# Stepwise editing of an antibody Fv against a cyclophilin-like protein

The target was a cyclophilin-like domain-containing protein from Basilea psittacipulmonis.

Target sequence: MDIIITLDQQSFPAKLADNPTSRDLYNHLPLTLPLDDFAHEKIASLDKRLSIEQAPSHYQGKANDITYYAPWGNLAIFYGGGPNAKGLIFLGRFQEDVRDVLPHARTIRIEKVTEK

Starting Fv, with heavy (HC) and light (LC) chains each numbered sequentially: VH: QVQLKESGPGLVAPSQSLSITCTVSGFSLTDYRINWVRQPPEKGLEWLGMILDDGRENYNSALKSRLSITKDNSKSQVFLKMNSLQTDDTARYYCAMTDDDEVIAYWGQGTLVTVSA VL: NIMMTQSPSSLAVSAGEKVTMSCKSSQSLRDYSDDEYGLAWYQQKPGQSPKLLIYWGSTRASGVPDRFTGSGSGTDFTLTINSVQTEDLAVYYCHQGNFQSTFGGGTKLEIK

In silico complex, binder last:
Amino acid sequence: MDIIITLDQQSFPAKLADNPTSRDLYNHLPLTLPLDDFAHEKIASLDKRLSIEQAPSHYQGKANDITYYAPWGNLAIFYGGGPNAKGLIFLGRFQEDVRDVLPHARTIRIEKVTEK
Amino acid sequence: QVQLKESGPGLVAPSQSLSITCTVSGFSLTDYRINWVRQPPEKGLEWLGMILDDGRENYNSALKSRLSITKDNSKSQVFLKMNSLQTDDTARYYCAMTDDDEVIAYWGQGTLVTVSA
Amino acid sequence: NIMMTQSPSSLAVSAGEKVTMSCKSSQSLRDYSDDEYGLAWYQQKPGQSPKLLIYWGSTRASGVPDRFTGSGSGTDFTLTINSVQTEDLAVYYCHQGNFQSTFGGGTKLEIK
């Protein structure tokens, strides 16, 4: 599933994987959320939790990953590596390297690609 | 049997640092998260921060610049450090475990810290 | 951050009476399921540590008497004690445990 992610004023193409959690996020788009810092990631709290149906129990976040952290109900977008975290679910990945932009971003907007 | 016990200095002078140790038993720090919560006399509960099972730390944003939480998994100990104490930091300090239901379910007895000249 | 507002700040009732107290969050605490919310209730008796009463909005913790009932959804939550006992003298706190954990200000329950 193709999406556009805007970090502050700068837009990047990204792709969501086809799994129940990613589909659930996609069906709630568009979203605009504030970003907070945590470890090597930016996090954005969701007002509703996403489905964890069929999700693996662990995932190790990597730079440019878009993930969901079920215990806190937030998106976690990585600009560095993380541990193999229980309750972390892979959603998708940026199609470009955002490591120079993401650490300074204060807002994330996520929207579907509008094409025919 | 899950138990948590705080040990702290009791009395601390203003501008000094606070160090409190939480010793746990009945579970592994590699499996569960530990919170720090304080309660000033006659006042409510204030969450200070946590250390995750994987060692990552999260702090109350209002206090983050003064706080450090660390742990030693092999000793079953979690450590709270708070810098630049003032009299309004006088409180009972608790450590508490987040269980498998993602809720703070087990609390220590707390240790009273008084900040006074 | 999510602010948790409790009301009333205090109340006094006679033993055997029904008590309700309110907790409101500044943002929705609804989980993916309508029946589960990231909200807990704690009882703190004088001189004691807090004790978990209710979690996920309405699930009673082990050993908690059935006179304690949690209800509500979204941003509005209620703790009910259907027949107050003298040992229920305490302050009651609601709590949410997302990224920034937050307690309510408490409701002090006194027995006349």

All structures and outcomes described here were computed predictions, and none was tested experimentally.

## Step 1

In the HC p.Arg33Tyr + HC p.Asp54Tyr + HC p.Arg56Trp variant, the predicted interaction with the target was greatly weakened. Originally, HC Arg33 hydrogen-bonded to target Tyr69, HC Asp54 lay against target Pro83, and HC Arg56 contacted target Phe38 and Pro83 while forming a salt bridge with Glu41. The variant could not be placed reliably, perhaps because of its added aromatic bulk or lost charge pairing. The starting design remained the current lead.

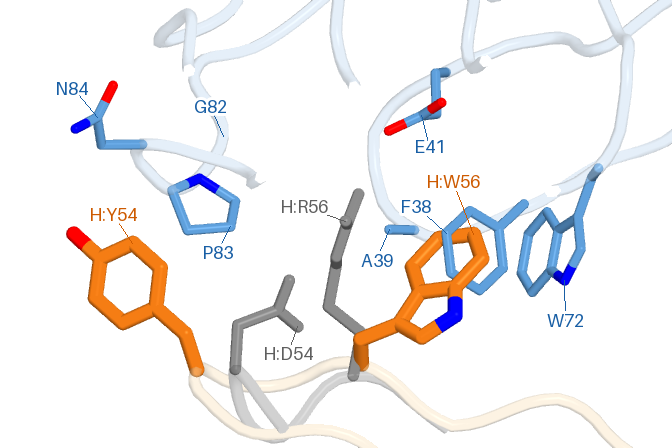
HC p.Arg56Trp + HC p.Asp54Tyr are overlaid on the earlier pose near target Phe38, Glu41 and Pro83, with old side chains gray, new ones orange and target residues blue. Dashes in these pictures mark polar contacts in a single prediction; some don't hold up in repeat predictions, and the text doesn't count them.

## Step 2

Carrying HC p.Asn58Thr + LC p.Tyr32Phe, the binder was predicted to attach more firmly. In CDR-H2, Thr58 touched target Phe38 as asparagine had. In CDR-L1, Tyr32 had rested on target Arg49, whereas phenylalanine, lacking the hydroxyl, also reached Asp47 and Lys48. Elsewhere, LC Asn98 gained contact with target Trp72, and LC Phe99 lost contact with target Phe38. The adjusted packing may have helped, but neither edit could be credited alone. Both were carried forward.

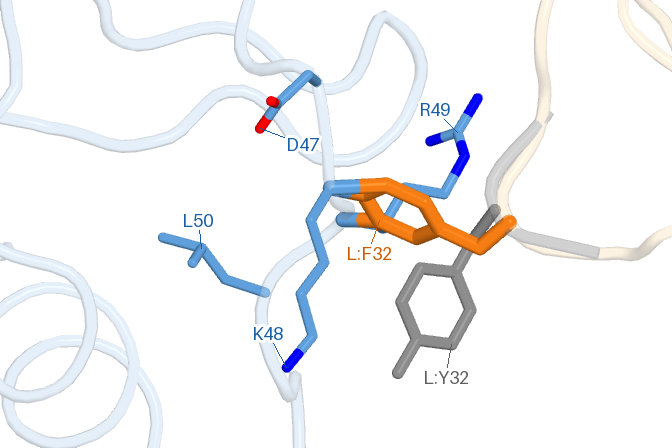
LC p.Tyr32Phe is shown beside target Asp47, Lys48 and Arg49, with the old binder overlaid on the new pose.

## Step 3

The verdict on HC p.Leu52Met + LC p.Arg30Lys + LC p.Phe32Glu was sharply reduced predicted binding. In the current lead, HC Leu52 sat against target Phe38 and Trp72, LC Arg30 grazed target Asp47, and LC Phe32 covered the target's Asp47–Arg49 loop. No dependable complex emerged. A more flexible methionine or the loss of the ring could have disturbed packing, but the effects were not separable.

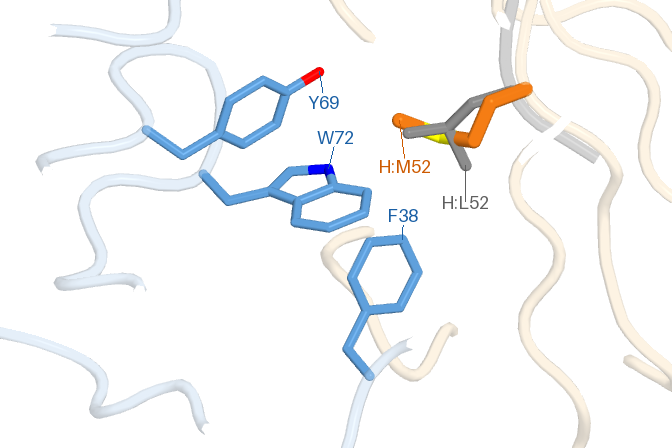
HC p.Leu52Met is shown with target Phe38, Tyr69 and Trp72.

## Step 4

In the HC p.Asp53Asn + LC p.Phe32Val + LC p.Phe99Gly variant, the modelled interaction was far weaker. HC Asp53 had only brushed target Lys86, whereas LC Phe32 lay along the target's Asp47–Arg49 loop and LC Phe99, in CDR-L3, met target Asp36, Ile43 and Trp72. Removing both rings sacrificed considerable nonpolar surface, a plausible reason why the variant had no well-defined binding position.

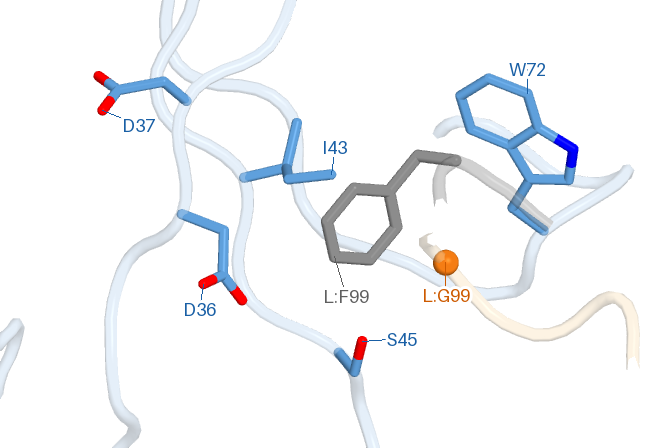
LC p.Phe99Gly is overlaid on the earlier pose near target Asp36, Ile43 and Trp72.

## Step 5

With HC p.Asp54Leu + HC p.Glu57Asp + LC p.Asp31Gln, the binder was expected to attach much less firmly. HC Asp54 had contacted target Pro83, HC Glu57 had skimmed target Phe38 and Ala39, and LC Asp31 had formed a salt bridge with target Arg49. Neutral glutamine could not reproduce that charge pair, but the variant's placement was too uncertain to show which change mattered.

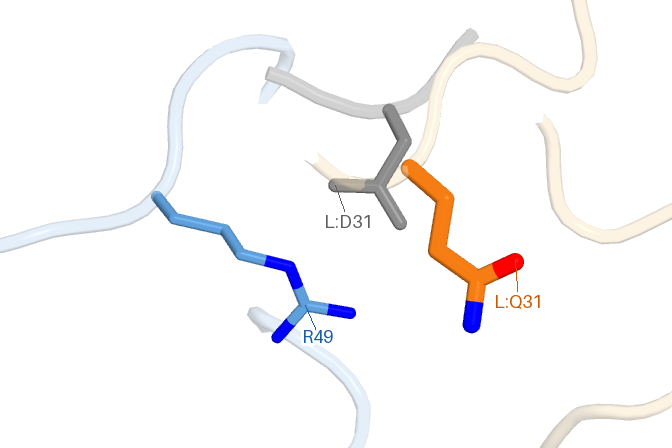
LC p.Asp31Gln is overlaid on the earlier pose beside target Arg49.

## Step 6

The computed verdict on HC p.Leu52Ala + HC p.Arg56Gly + HC p.Glu102Ala was greatly reduced binding. Each edit cut back a contacting side chain: HC Leu52 at target Phe38 and Trp72, HC Arg56 at target Phe38, Ala39, Glu41 and Pro83, and HC Glu102, in CDR-H3, at target Pro71. The combined loss of packing and the salt bridge probably explained why no credible pose remained.

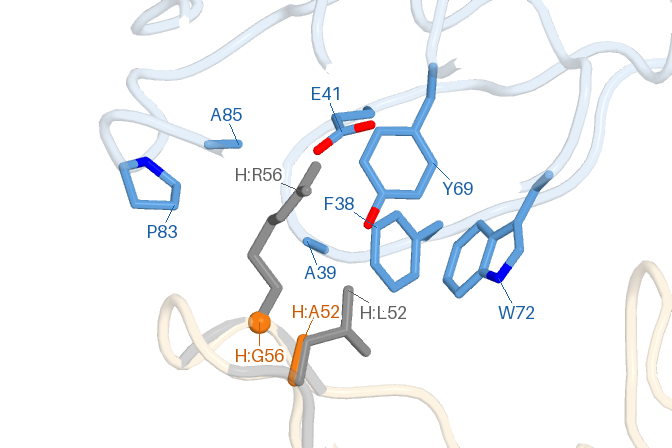
HC p.Arg56Gly + HC p.Leu52Ala are overlaid on the earlier pose near target Phe38, Glu41, Trp72 and Pro83.

## Step 7

In the HC p.Leu52Lys + LC p.Phe32Leu variant, the predicted interaction was severely weakened. Lysine put a charge where HC Leu52 had met the rings of target Phe38 and Trp72, and LC position 32 lost its flat face against the target's Asp47–Arg49 loop. Burying a charge may have been costly, although the paired edits and an unreliable pose left this unproven.

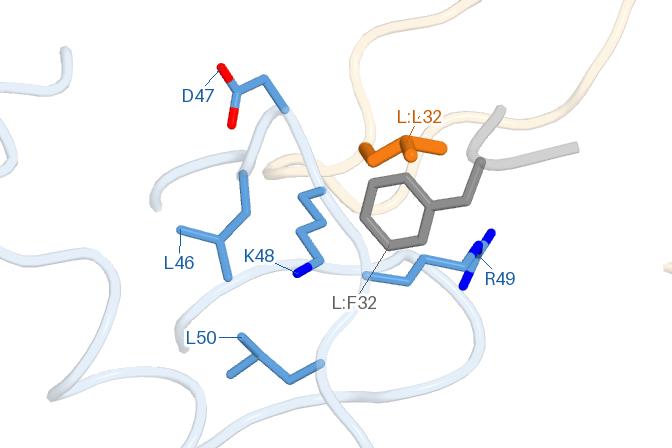
LC p.Phe32Leu is overlaid on the earlier pose beside target Asp47, Lys48 and Arg49.

## Step 8

Carrying HC p.Arg33Ala, the binder was predicted to attach with about equal firmness. This CDR-H1 arginine had hydrogen-bonded to target Tyr69 and leaned on Trp72, while alanine made no persistent contact. Arginine therefore seemed to bring little net benefit despite touching the target. The step 2 design remained the current lead.

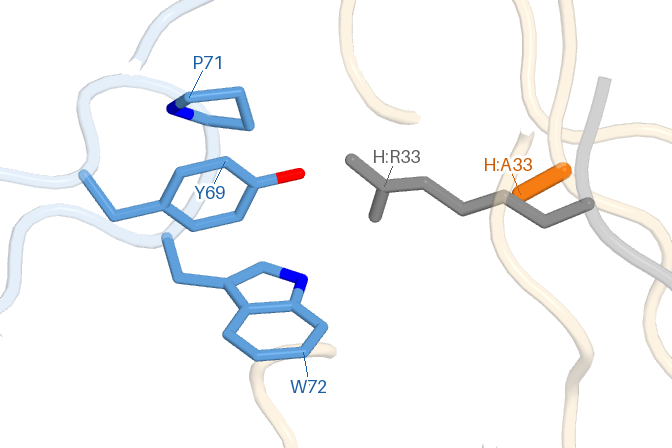
HC p.Arg33Ala is shown with target Tyr69, Pro71 and Trp72.

## Step 9

The verdict on HC p.Leu52Phe was a large reduction in predicted binding. Leucine had fitted against target Phe38 and Trp72, and this edit alone left the binder without a reliable position. Because phenylalanine is also hydrophobic, the site appeared to select for size and shape, with a rigid ring fitting less well than a compact branched chain.

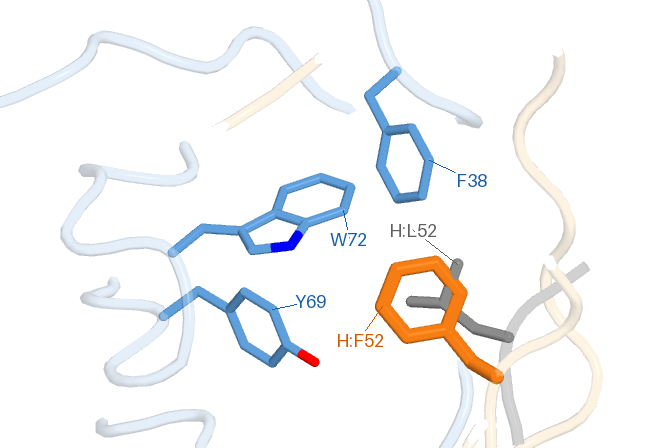
HC p.Leu52Phe is shown with target Phe38, Tyr69 and Trp72.

## Step 10

In the LC p.Arg30Leu + LC p.Asp31Gly + LC p.Phe32Asp variant, the modelled interaction was strengthened. LC Leu30 settled against target Lys48 and Arg49, where arginine had merely grazed Asp47. LC position 31 exchanged its salt bridge to target Arg49 for a backbone-to-backbone hydrogen bond with Asp47. LC Asp32 kept none of the ring's steady contacts.

Leucine may have suited the aliphatic stems of the basic target residues, and glycine may have let the backbones approach, although no edit was isolated. All three entered the current lead.

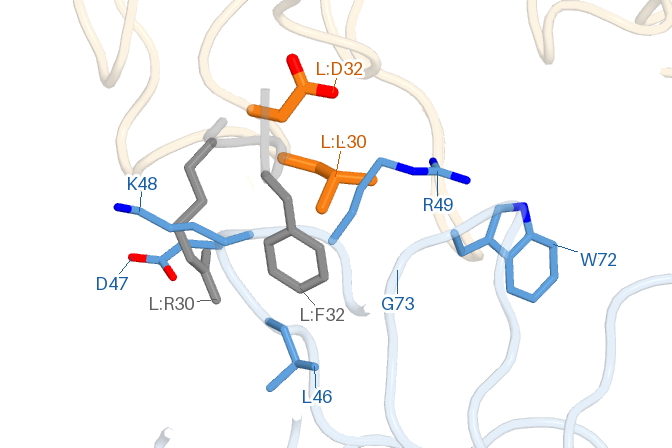
LC p.Arg30Leu + LC p.Phe32Asp are shown near target Asp47, Lys48 and Arg49, with the old binder overlaid on the new pose.

## Step 11

With LC p.Phe99Tyr, the binder was expected to attach less firmly. Tyrosine retained the packing against target Asp36, Ile43 and Trp72 and added a hydrogen bond to Asp36, so the contacts did not explain the decline. Possibly, stripping water from the hydroxyl cost more than the new bond returned. Phenylalanine was retained.

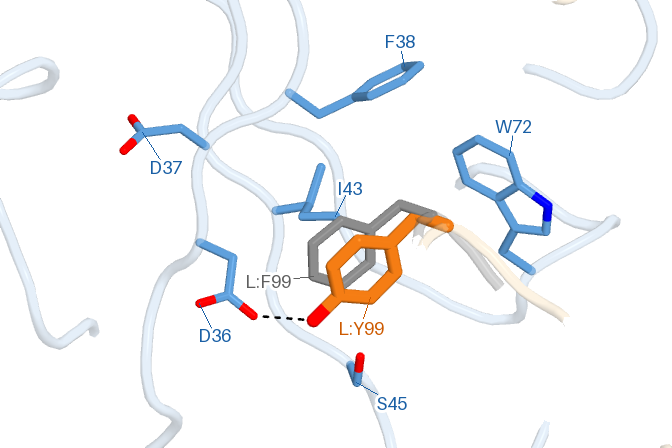
LC p.Phe99Tyr is shown with target Asp36, Ile43 and Trp72.

## Step 12

The computed verdict on HC p.Arg56Val + LC p.Tyr37Thr + LC p.Phe99Tyr was much poorer binding. Valine lacked the reach and charge with which HC Arg56 had paired with target Glu41, and threonine lacked the ring that LC Tyr37 had set against target Arg49. Either loss could have compounded the unfavorable tyrosine at LC position 99, but no trustworthy complex was obtained.

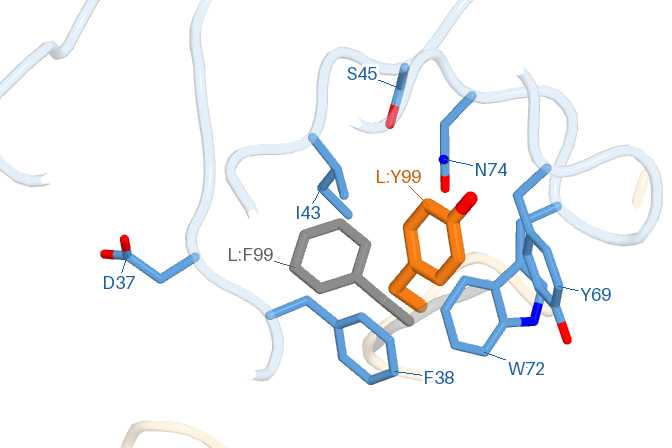
LC p.Phe99Tyr is overlaid on the earlier pose near target Phe38, Ile43 and Trp72.

## Step 13

In the HC p.Asp54Gly variant, the predicted interaction was greatly weakened. This CDR-H2 aspartate had rested against target Pro83, and without it the binding position became uncertain. That modest contact hardly explained so large an effect. Aspartate may have supported the loop's shape, which would also fit the poor results of the combinations containing tyrosine or leucine here.

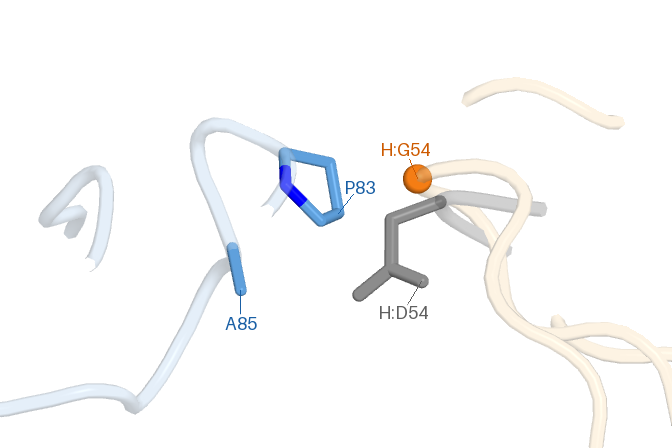
HC p.Asp54Gly is shown with target Pro83 and Ala85.

## Step 14

Carrying HC p.Met50Arg + LC p.Leu30Ile, the binder was predicted to attach far less firmly. HC Met50 had contacted target Trp72, and LC Leu30 had lain against target Lys48 and Arg49. The variant found no convincing pose. A charge in a nonpolar contact was one plausible cause, although isoleucine's branching near the backbone could also have interfered.

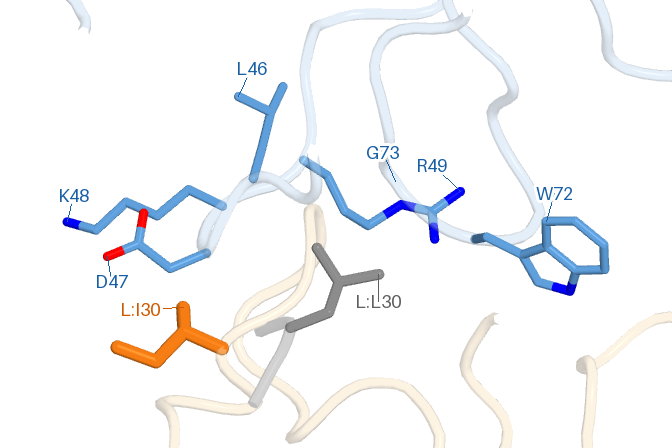
LC p.Leu30Ile is overlaid on the earlier pose near target Lys48, Arg49 and Gly73.

## Step 15

The verdict on HC p.Arg33Lys was improved predicted binding. Lysine preserved the hydrogen bond to target Tyr69 and the contact with Trp72, but not arginine's packing against Tyr69. Since alanine had roughly matched arginine, the slimmer lysine may have supplied the bond without the cost of accommodating a broad guanidinium group. The edit joined the current lead.

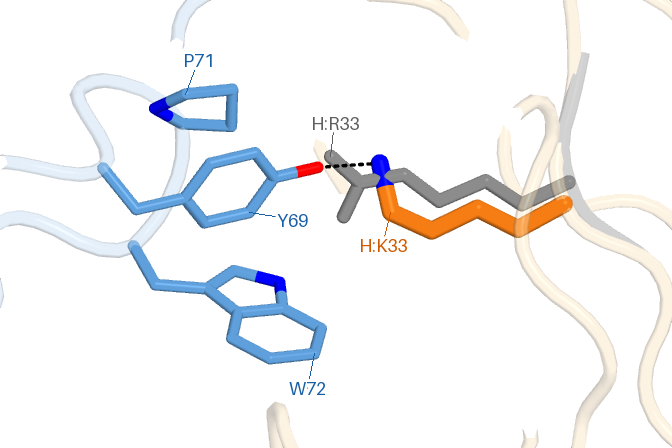
HC p.Arg33Lys is shown with target Tyr69, Pro71 and Trp72.

## Step 16

In the LC p.Asp32Tyr variant, the modelled interaction was strengthened. Aspartate had made no lasting contact, whereas tyrosine lay against target Arg49, a pairing well suited to an aromatic ring. LC Leu30 also regained contact with target Lys48 and Arg49, absent in the preceding lead, and reached Gly73. The benefit may thus have included better seating of CDR-L1. This return to the starting residue was carried forward.

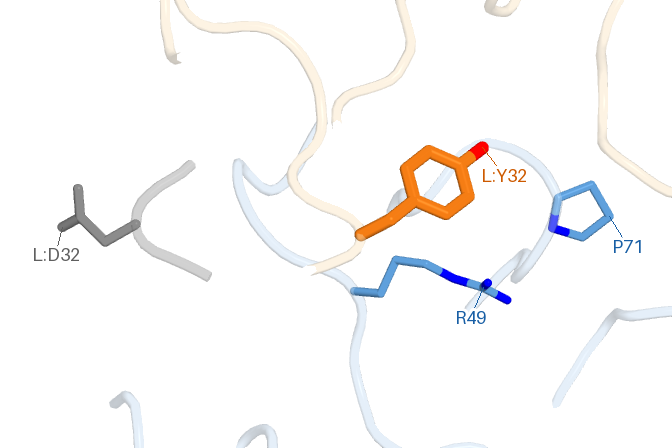
LC p.Asp32Tyr is shown near target Arg49 and Pro71, with the old binder overlaid on the new pose.

## Step 17

With LC p.Asp34Leu, the binder was expected to attach less firmly. Neither residue touched the target steadily, yet LC Leu30 lost contact with target Arg49 and Gly73, and LC Gly31 lost a backbone hydrogen bond that it had made to target Arg49 in the current lead. Aspartate therefore seemed to act indirectly, perhaps by organizing CDR-L1, and was retained.

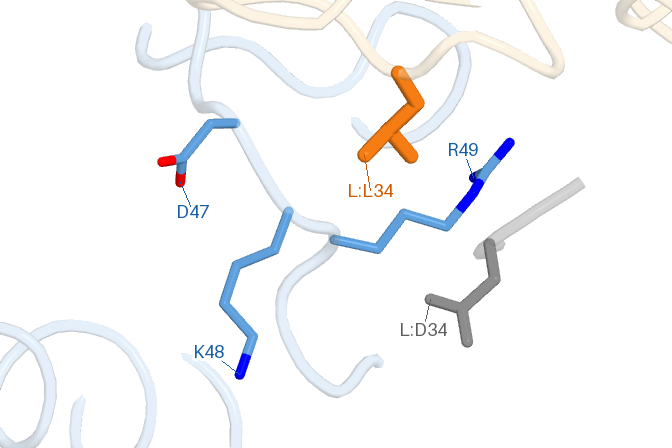
LC p.Asp34Leu is shown near target Asp47, Lys48 and Arg49, with the old binder overlaid on the new pose.

## Final design

The step 16 design was the best overall, with a confidently modelled interface and far better predicted binding than the start. Its net edits were HC p.Arg33Lys + HC p.Asn58Thr + LC p.Arg30Leu + LC p.Asp31Gly.

Final sequence: VH: QVQLKESGPGLVAPSQSLSITCTVSGFSLTDYKINWVRQPPEKGLEWLGMILDDGRETYNSALKSRLSITKDNSKSQVFLKMNSLQTDDTARYYCAMTDDDEVIAYWGQGTLVTVSA VL: NIMMTQSPSSLAVSAGEKVTMSCKSSQSLLGYSDDEYGLAWYQQKPGQSPKLLIYWGSTRASGVPDRFTGSGSGTDFTLTINSVQTEDLAVYYCHQGNFQSTFGGGTKLEIK

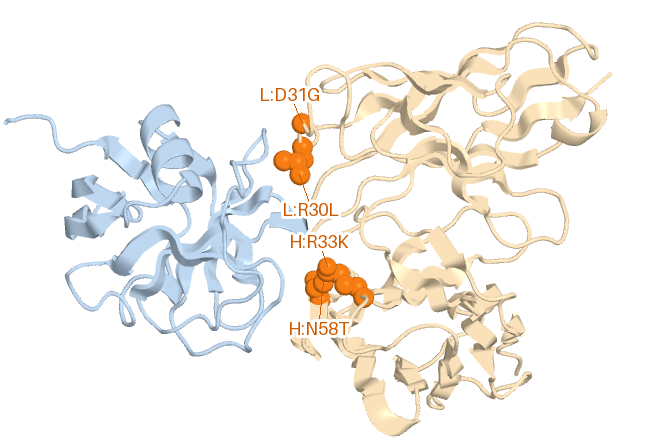
The whole final complex is shown with the target pale blue, the binder pale orange and side chains differing from the start as orange spheres.

## What the predictions favored

Around target Phe38 and Trp72, the predictions favored closely fitted nonpolar side chains: HC Leu52, LC Phe99 and, less directly tested, HC Met50. HC Thr58 and LC Asn98 added packing, and lysine was the best residue tried at HC position 33, donating a hydrogen bond to target Tyr69. Near target Pro83, the preferred residues were HC Asp54 and HC Arg56, whose long cationic side chain paired with target Glu41, although it was only replaced alongside other edits.

Along the target's Asp47–Arg49 loop, the favored arrangement combined aliphatic LC Leu30, backbone hydrogen bonding from LC Gly31 and aromatic LC Tyr32, apparently supported by LC Asp34. The original salt bridge to target Arg49 was dispensable in that setting.

Single edits argued against phenylalanine at HC position 52, glycine at HC position 54, tyrosine at LC position 99 and leucine at LC position 34. More tentatively, the predictions for combined edits discouraged removing HC Arg56 or placing positive charge at HC positions 50 and 52.